# Mutating a nanobody against the flagellar protein FliT

The target was the flagellar protein FliT from a Desulfovibrionaceae bacterium, possibly one domain of the full protein.

Target sequence: MSANLTLLDRALILAQHELEAMRNGDVESAESHFHERTELMRQAADTLDEETSEDYRVKLIALQGYNQLIHEEGRELLEQIRSQLVSARSTIRGVKGYARARLLQ

The binder was a nanobody (VHH), numbered sequentially along its chain rather than by an antibody scheme.

Starting design: QVQLVESGGGLVQAGGSLRLSCAASGNTNSNNVIGWYRQTPGSQRELVATILRTPRSSAGNTNYVDSVKGRFTISGDNAKNTVYLQMSSLKPEDTAVYYCNLLIIDIEEESISAYWGQGTQVTVSS

Predicted complex (target, then binder):
């Protein structure tokens, strides 16, 4: 097994850890796993000789699959935060209006 | 130990359909990749389609090589521990032995294990 496949195996393990971290809302851990697997992927590319073996290819495709799943988790989290901010702004506007009305009494 | 059994191959006329099954026995973990490969005599095995399965992802993440996009669909049934390859609009060049491959991603052991089935013949006649 080539050194690139060993690096890809480690990257796959980290990608799963990253996905689980994102699913649990633990963005700090996800970022740490992302940085580590990104370095492993860079090292795999730097060892040259693109392997044409199907095992190498299937692992790269699986890593792409993890990237897609992680991206979707991040998008969903951002939408939840955006929705909470909209609600918070509406509440703040309501409180300001109420507080102002009380001052005129 | 994990064992993989392919089934559903056979003889079909061009334009026809077949559904291949890859049934796994034993513990496959909830993190795995199933790949369908095919091989003709004198050639290397080639990847056809993959499905990445993770906990809480019932639909899986799928990928296809260009020559089968739009004609083949890979799907899983977690309850039966089985993955399917639905093949439609079959062509004579799809004739091959089809194999399933399972990669088990074990984050606790920090290891990846690979398993192969014995293959099922698909023959597409003109």
């Amino acid at each position: 097994m080539s050194a690139n496949l060993t690096l890809l195996d480690r990257a796959l393990i980290l990608a799963q850890h990253e996905l689980e971290a994102m699913r649990n809302g633990d963005v700090e851990s996800a970022e740490s796993h992302f940085h580590e697997r990104t370095e492993l992927m860079r090292q795999a590319a730097d060892t040259l000789d693109e392997e044409t073996s199907e095992d190498y290819r299937v692992k790269l495709i699986a890593l792409q699959g993890y990237n897609q799943l992680i991206h979707e988790e991040g998008r969903e989290l951002l939408e939840q935060i955006r929705s909470q901010l909209v609600s918070a702004r509406s509440t703040i506007r309501g409180v300001k209006g109420y507080a102002r009305a009380r001052l005129l009494q | 130990q994990v064992q993989l059994v392919e089934s559903g191959g056979g003889l079909v006329q061009a334009g026809g359909s077949l559904r291949l099954s890859c049934a796994a026995s034993g513990n496959t973990n909830s993190n795995n990749v199933i790949g369908w490969y095919r091989q003709t005599p004198g050639s290397q095995r080639e990847l056809v389609a993959t499905i990445l399965r993770t906990p809480r992802s019932s639909a899986g993440n799928t990928n296809y090589v260009d020559s089968v996009k739009g004609r083949f669909t890979i799907s899983g049934d977690n309850a039966k521990n089985t993955v399917y390859l639905q093949m439609s609009s079959l062509k004579p060049e799809d004739t091959a032995v089809y194999y399933c491959n399972l990669l088990i991603i074990d984050i606790e052991e920090e290891s990846i294990s690979a398993y192969w089935g014995q293959g099922t013949q698909v023959t597409v006649s003109s």

The site was mostly helical, spanning target residues D9 to R23 and T52 to L69. It mixed nonpolar side chains, such as L12, I13, V58 and I61, with polar and charged ones, such as Q16, R23 and K59.

All structures and effects on binding described here were computed, and none was tested by experiment. Each step mutated the incumbent, the best design so far, and was compared with it.

## Step 1: L103K

Binder L103, in CDR3, lightly touched target V58 and K59. Replacing it with lysine gave a far poorer predicted binder, with no reliable pose. A positive charge beside a valine and another lysine was probably a poor match.

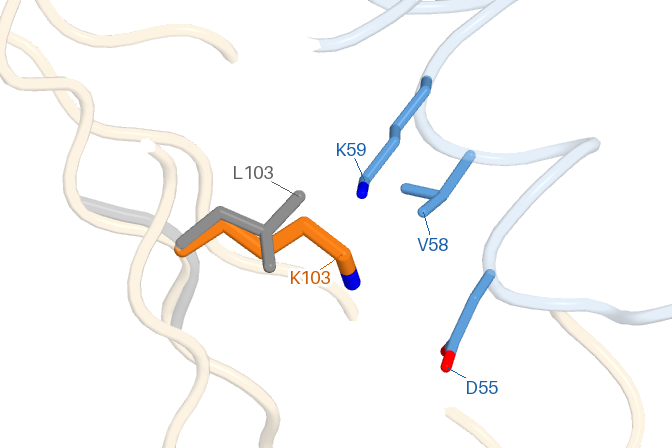
L103K laid onto the earlier pose near target D55, V58 and K59, with the old side chain gray, the new one orange and target residues blue. Only one of the repeated predictions is pictured each time, with dashes for its possible hydrogen bonds; some don't hold up in repeat predictions, and the text doesn't count them.

## Step 2: D106T

In CDR3, D106 only grazed target I13. The threonine variant ranked far worse and could not be placed with confidence. So faint an original contact did not explain the loss.

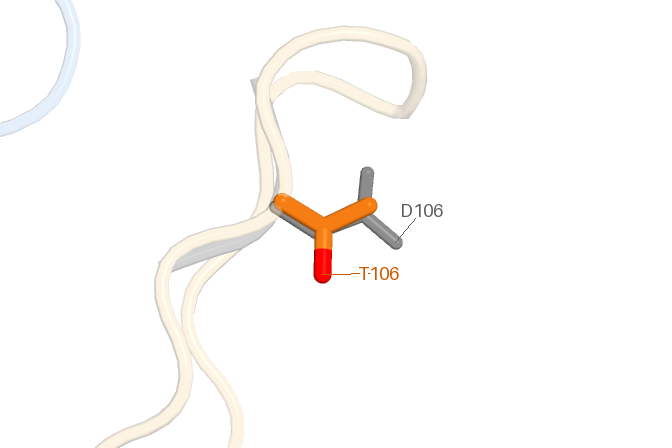
D106T, with no target residue close enough to draw.

## Step 3: L52E

L52, in CDR2, rested against target G65 and Y66. Glutamate here was computed to be strongly unfavorable, leaving no dependable pose. Glycine exposes a patch of helix that a nonpolar side chain can cover, and burying a carboxylate there was probably costly.

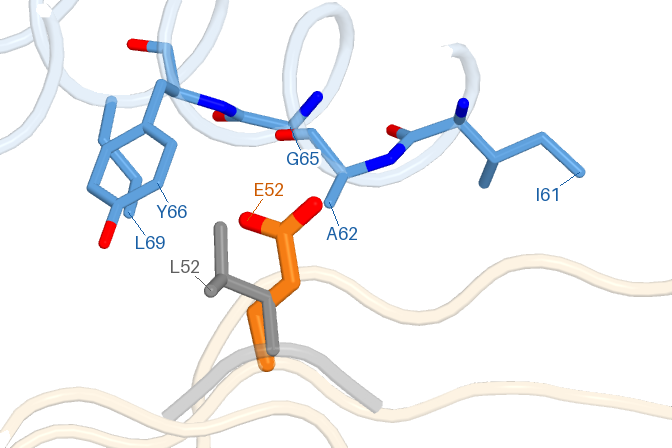
L52E laid onto the earlier pose near target I61, A62, G65, Y66 and L69.

## Step 4: V33K

CDR1 residue V33 brushed target V58 and A62. With lysine in its place, the design scored far below the incumbent and had no convincing pose. This small nonpolar patch probably offered neither room nor a partner for a long, charged side chain.

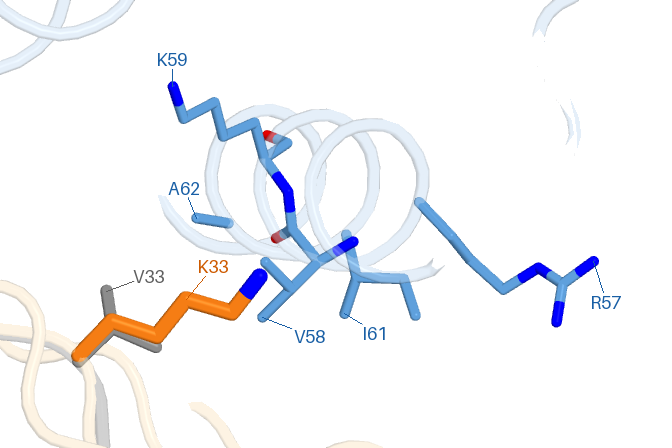
V33K laid onto the earlier pose near target R57, V58, K59, I61 and A62.

## Step 5: I112Y

I112, in CDR3, lay against target D9 and L12. Tyrosine came out far behind in the prediction, so the starting design remained the incumbent. No trustworthy pose emerged, perhaps because the ring was too bulky to fit against the helix.

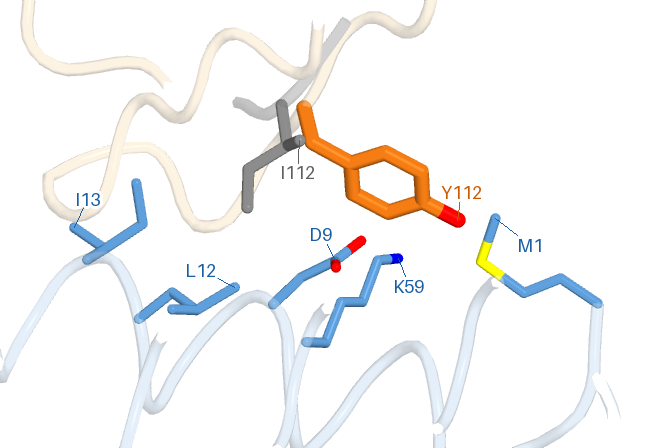
I112Y laid onto the earlier pose near target M1, D9, L12, I13 and K59.

## Step 6: A114D

A114, in CDR3, had no steady contact with the target. The aspartate variant was a far better predicted binder and became the incumbent. D114 made no steady contact either, but binder I105 gained packing against target L12 and I13. The benefit may have been indirect, through the way the loop sat.

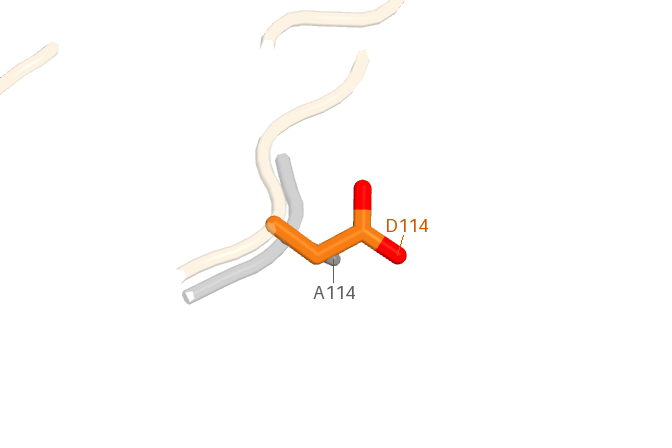
A114D, with no target residue within drawing range.

## Step 7: P55A, I112V and S113Y

Binder P55, in CDR2, grazed target Q16, E20 and R23. In CDR3, I112 packed against D9 and L12, while S113 had no lasting contact. Mutated together to alanine, valine and tyrosine, they scored above the incumbent, and all three mutations were carried forward.

V112 kept its partners and added I13, A55 only brushed R23, and Y113 made no steady contact. The smaller valine may have fitted the helix well, but no mutation could be credited separately.

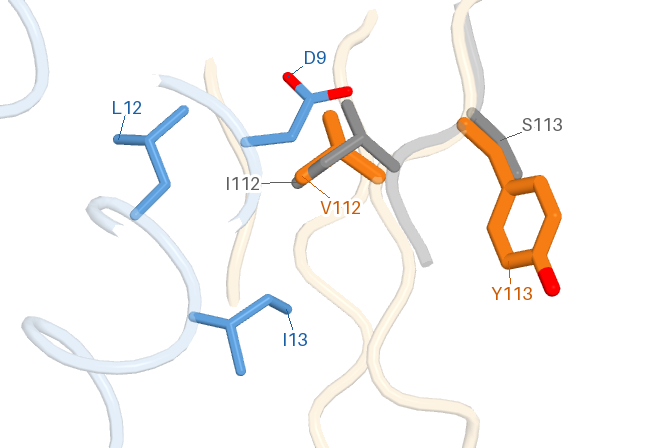
I112V and S113Y, with target D9, L12 and I13.

## Step 8: S57R

S57, in CDR2, lightly touched target R23 and L69. Arginine ranked about level with the incumbent and was not kept. It grazed the same residues and E72. Binder R56 gained a hydrogen bond to target N24 and lost its like-charge proximity to R23, without a net predicted benefit.

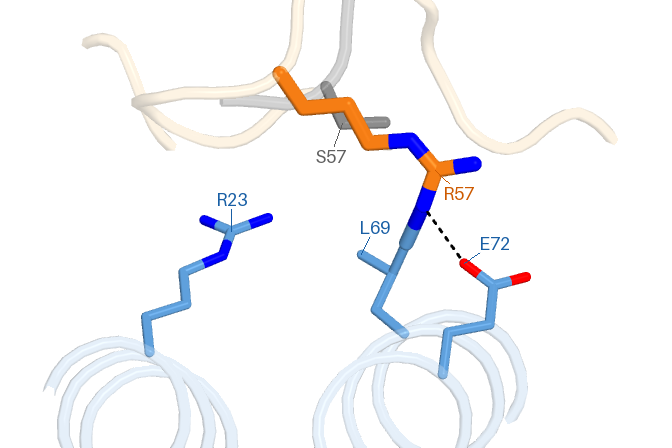
S57R beside target R23, L69 and E72.

## Step 9: I34V

CDR1 residue I34 made no consistent target contact. Shortening it to valine left predicted binding essentially unchanged, so isoleucine stayed. V34 also lacked steady contact, although neighboring V33 gained packing against target A62.

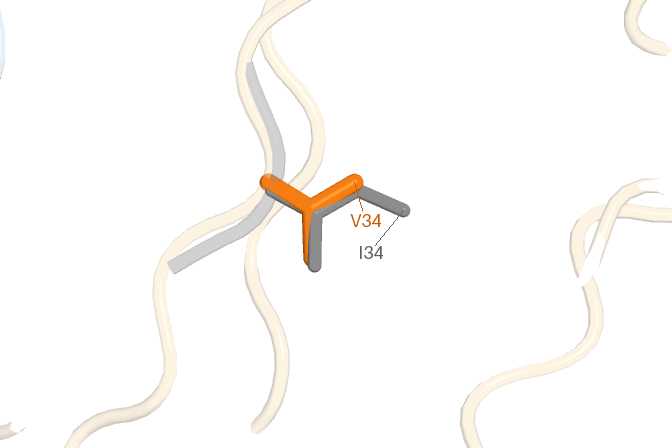
I34V, with no target residue near enough to show.

## Step 10: L52Y, V112T and D114N

Binder L52 covered target G65 and Y66, V112 lay against D9, L12 and I13, and D114 had no steady partner. The tyrosine, threonine and asparagine combination scored about the same as the incumbent and was not adopted.

Y52 added packing on A62 and a hydrogen bond to the I61 backbone. T112 hydrogen-bonded to D9 and K59 but lost I13, and N114 hydrogen-bonded to D55. Elsewhere, binder R45 gained a salt bridge to E54, while binder L47 and T54 lost packing on V58 and L19. Gains and losses may have cancelled, since new hydrogen bonds must also repay the cost of shedding water.

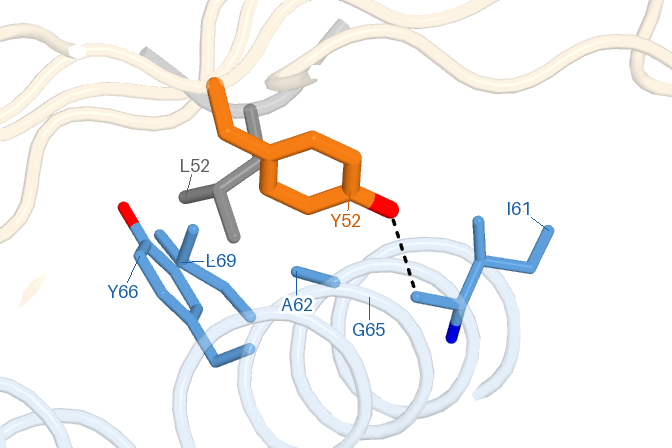
L52Y beside target I61, A62, G65, Y66 and L69.

## Step 11: I105R

I105, in CDR3, packed against target L12, I13 and Y66. Arginine made the design a much poorer predicted binder, without a credible pose. A large charged group probably could not settle into this hydrophobic cluster.

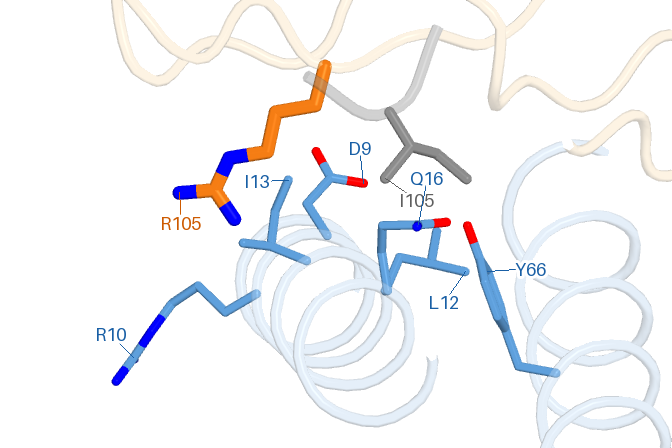
I105R laid onto the earlier pose near target D9, R10, L12, I13, Q16 and Y66.

## Step 12: N29G

N29, in CDR1, had no lasting contact with the target. Glycine was computed to be favorable, and this variant became the incumbent. G29 had no steady contact itself, but binder V33 gained packing on target A62, and framework Y37 packed against D55 and hydrogen-bonded to its backbone. Glycine's backbone freedom may have let the nanobody settle more closely.

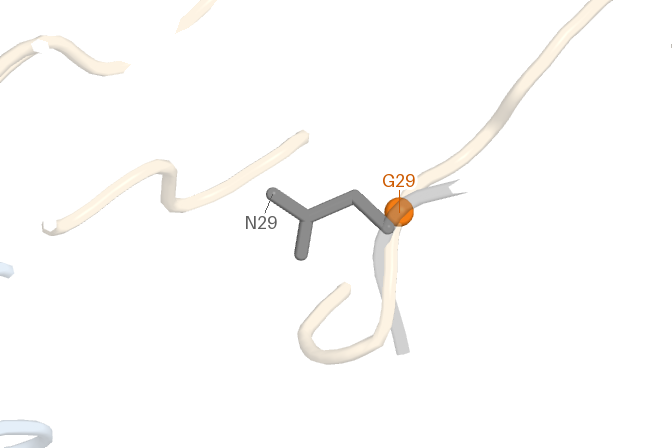
N29G, with no target residue close enough to draw.

## Step 13: L103P

By now, binder L103 packed against target V58 and K59. Proline ranked worse and was dropped. It retained both contacts, but binder N31 lost its hydrogen bond and packing with Q16, and Q44 lost a hydrogen bond to the T52 backbone. V33 and Y37 gained contacts with V58 and E54. Proline's constrained backbone may have altered how the binder sat.

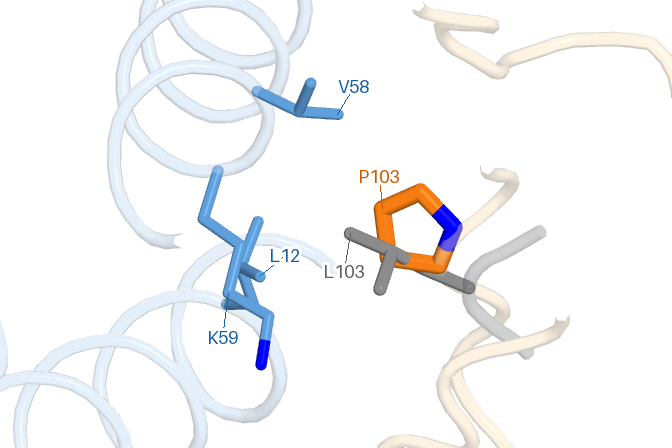
L103P beside target L12, V58 and K59.

## Step 14: I105L

In this incumbent, I105 rested on target L12 and Y66. Leucine came out about even in the prediction and was not retained. It kept both contacts and added I13, while binder I107 lost its packing on H17. Either branched hydrocarbon seemed to suit the cluster.

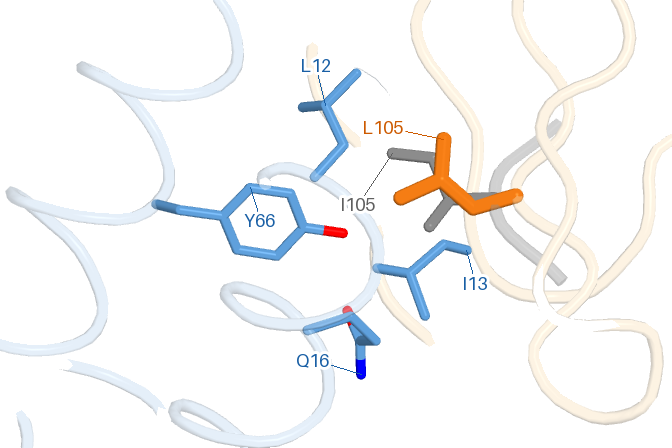
L105, from I105L, beside target L12, I13, Q16 and Y66.

## Step 15: I107V

CDR3 residue I107 lay against target Q16 and H17. Valine scored on a par with it, and the incumbent stood. Both contacts survived, suggesting that isoleucine's extra carbon contributed little.

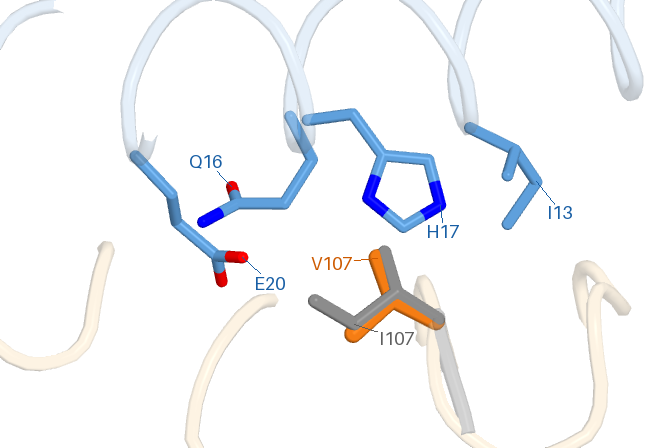
I107V beside target I13, Q16, H17 and E20.

## Step 16: L103G

This mutation removed the side chain with which binder L103 met target V58 and K59. The variant came out behind in the prediction and was discarded. G103 made no steady contact, so lost packing was a likely cause, perhaps along with a looser backbone.

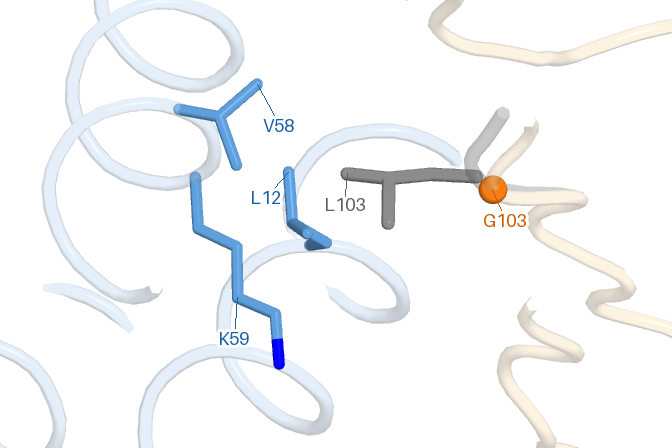
L103G beside target L12, V58 and K59.

## Step 17: I105Q, I107S and V112T

Binder I105 packed against target L12 and Y66, I107 against Q16 and H17, and V112 against D9 and I13. Making all three polar was computed to be highly unfavorable, and the incumbent stayed.

The pose shifted. Q105 moved to I61, hydrogen-bonding to its backbone, while T112 met G65, Q68 and L69 and hydrogen-bonded to Q68. S107 had no steady partner, and binder N31 lost Q16. CDR3 had probably lost the nonpolar face that held it in place, though no single mutation could be blamed.

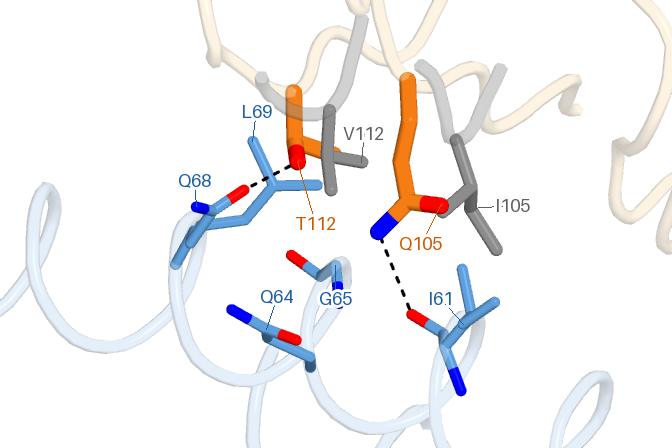
I105Q and V112T, with the old binder laid onto the new pose, near target I61, Q64, G65, Q68 and L69.

## Step 18: L52Y

Binder L52, still against target G65 and Y66, was changed to tyrosine alone. The design ranked worse, so leucine was retained. As in step 10, Y52 added A62 and a hydrogen bond to the I61 backbone. The pose shifted, however, with binder V33 trading A62 for Y66 and Y37 trading D55 for I61. The larger ring apparently gained its contacts by displacing the binder from a better fit.

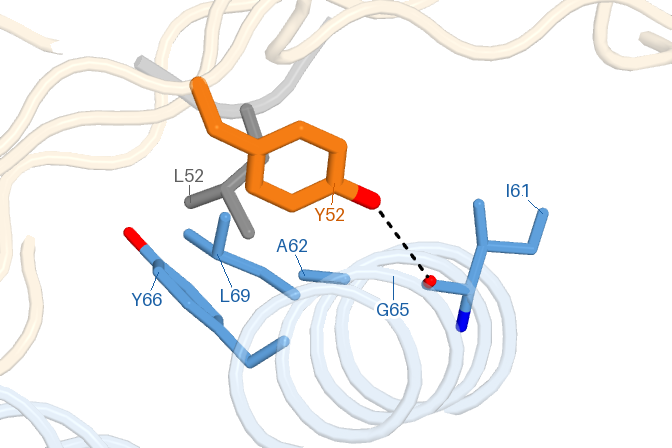
L52Y beside target I61, A62, G65, Y66 and L69.

## Step 19: S111E

S111, in CDR3, only brushed target I13. Glutamate made no appreciable difference to predicted binding and was not carried forward. It grazed I13 in the same way, so its charge probably stayed in solvent.

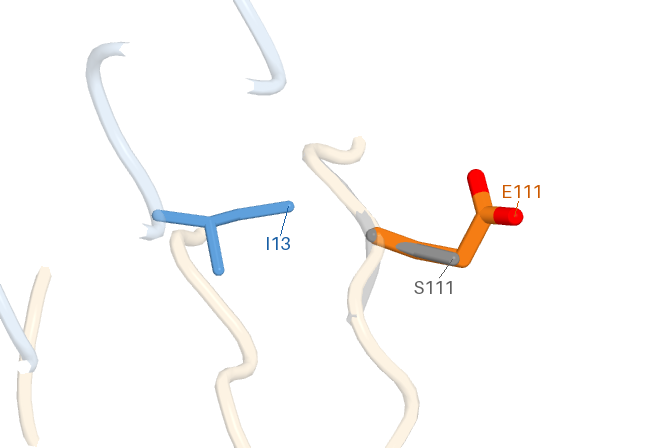
S111E beside target I13.

## The resulting design

The overall best was the step 12 design, carrying N29G, P55A, I112V, S113Y and A114D. It was a far better predicted binder than the start, and its interface was modeled with confidence.

Final design: QVQLVESGGGLVQAGGSLRLSCAASGNTGSNNVIGWYRQTPGSQRELVATILRTARSSAGNTNYVDSVKGRFTISGDNAKNTVYLQMSSLKPEDTAVYYCNLLIIDIEEESVYDYWGQGTQVTVSS

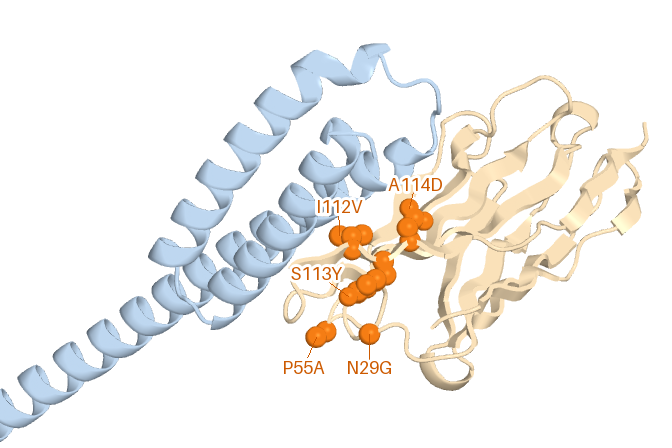
The whole final complex, with the target pale blue, the binder pale orange and side chains that differ from the start as orange spheres.

## What this target wanted from a binder

The predictions favored a nonpolar CDR3 face, with binder L103 on target V58 and K59, I105 on L12 and Y66, I107 on Q16 and H17, and V112 on D9 and I13. Leucine served equally well at 105, as did valine at 107. In the other loops, compact nonpolar side chains were preferred, with V33 on A62 and L52 on G65 and Y66.

Around this core, binder N31, T54, N61 and E110 made modeled hydrogen bonds to target Q16, R23, Q68 and H17, respectively. The framework contributed Y37 on D55 and V58, L47 on R57, V58 and I61, and a salt bridge from R45 to D55. These positions were never mutated, so their preferences remained unknown.

Residues with little direct contact also mattered, as the predictions favored glycine at binder position 29 and aspartate at 106 and 114. They argued against the charges tried at 33, 52, 103 and 105, tyrosine as a lone mutation at 52 or 112, proline or glycine at 103, and making 105, 107 and 112 polar together. Extra hydrogen bonds brought no predicted gain when they came at the expense of existing packing.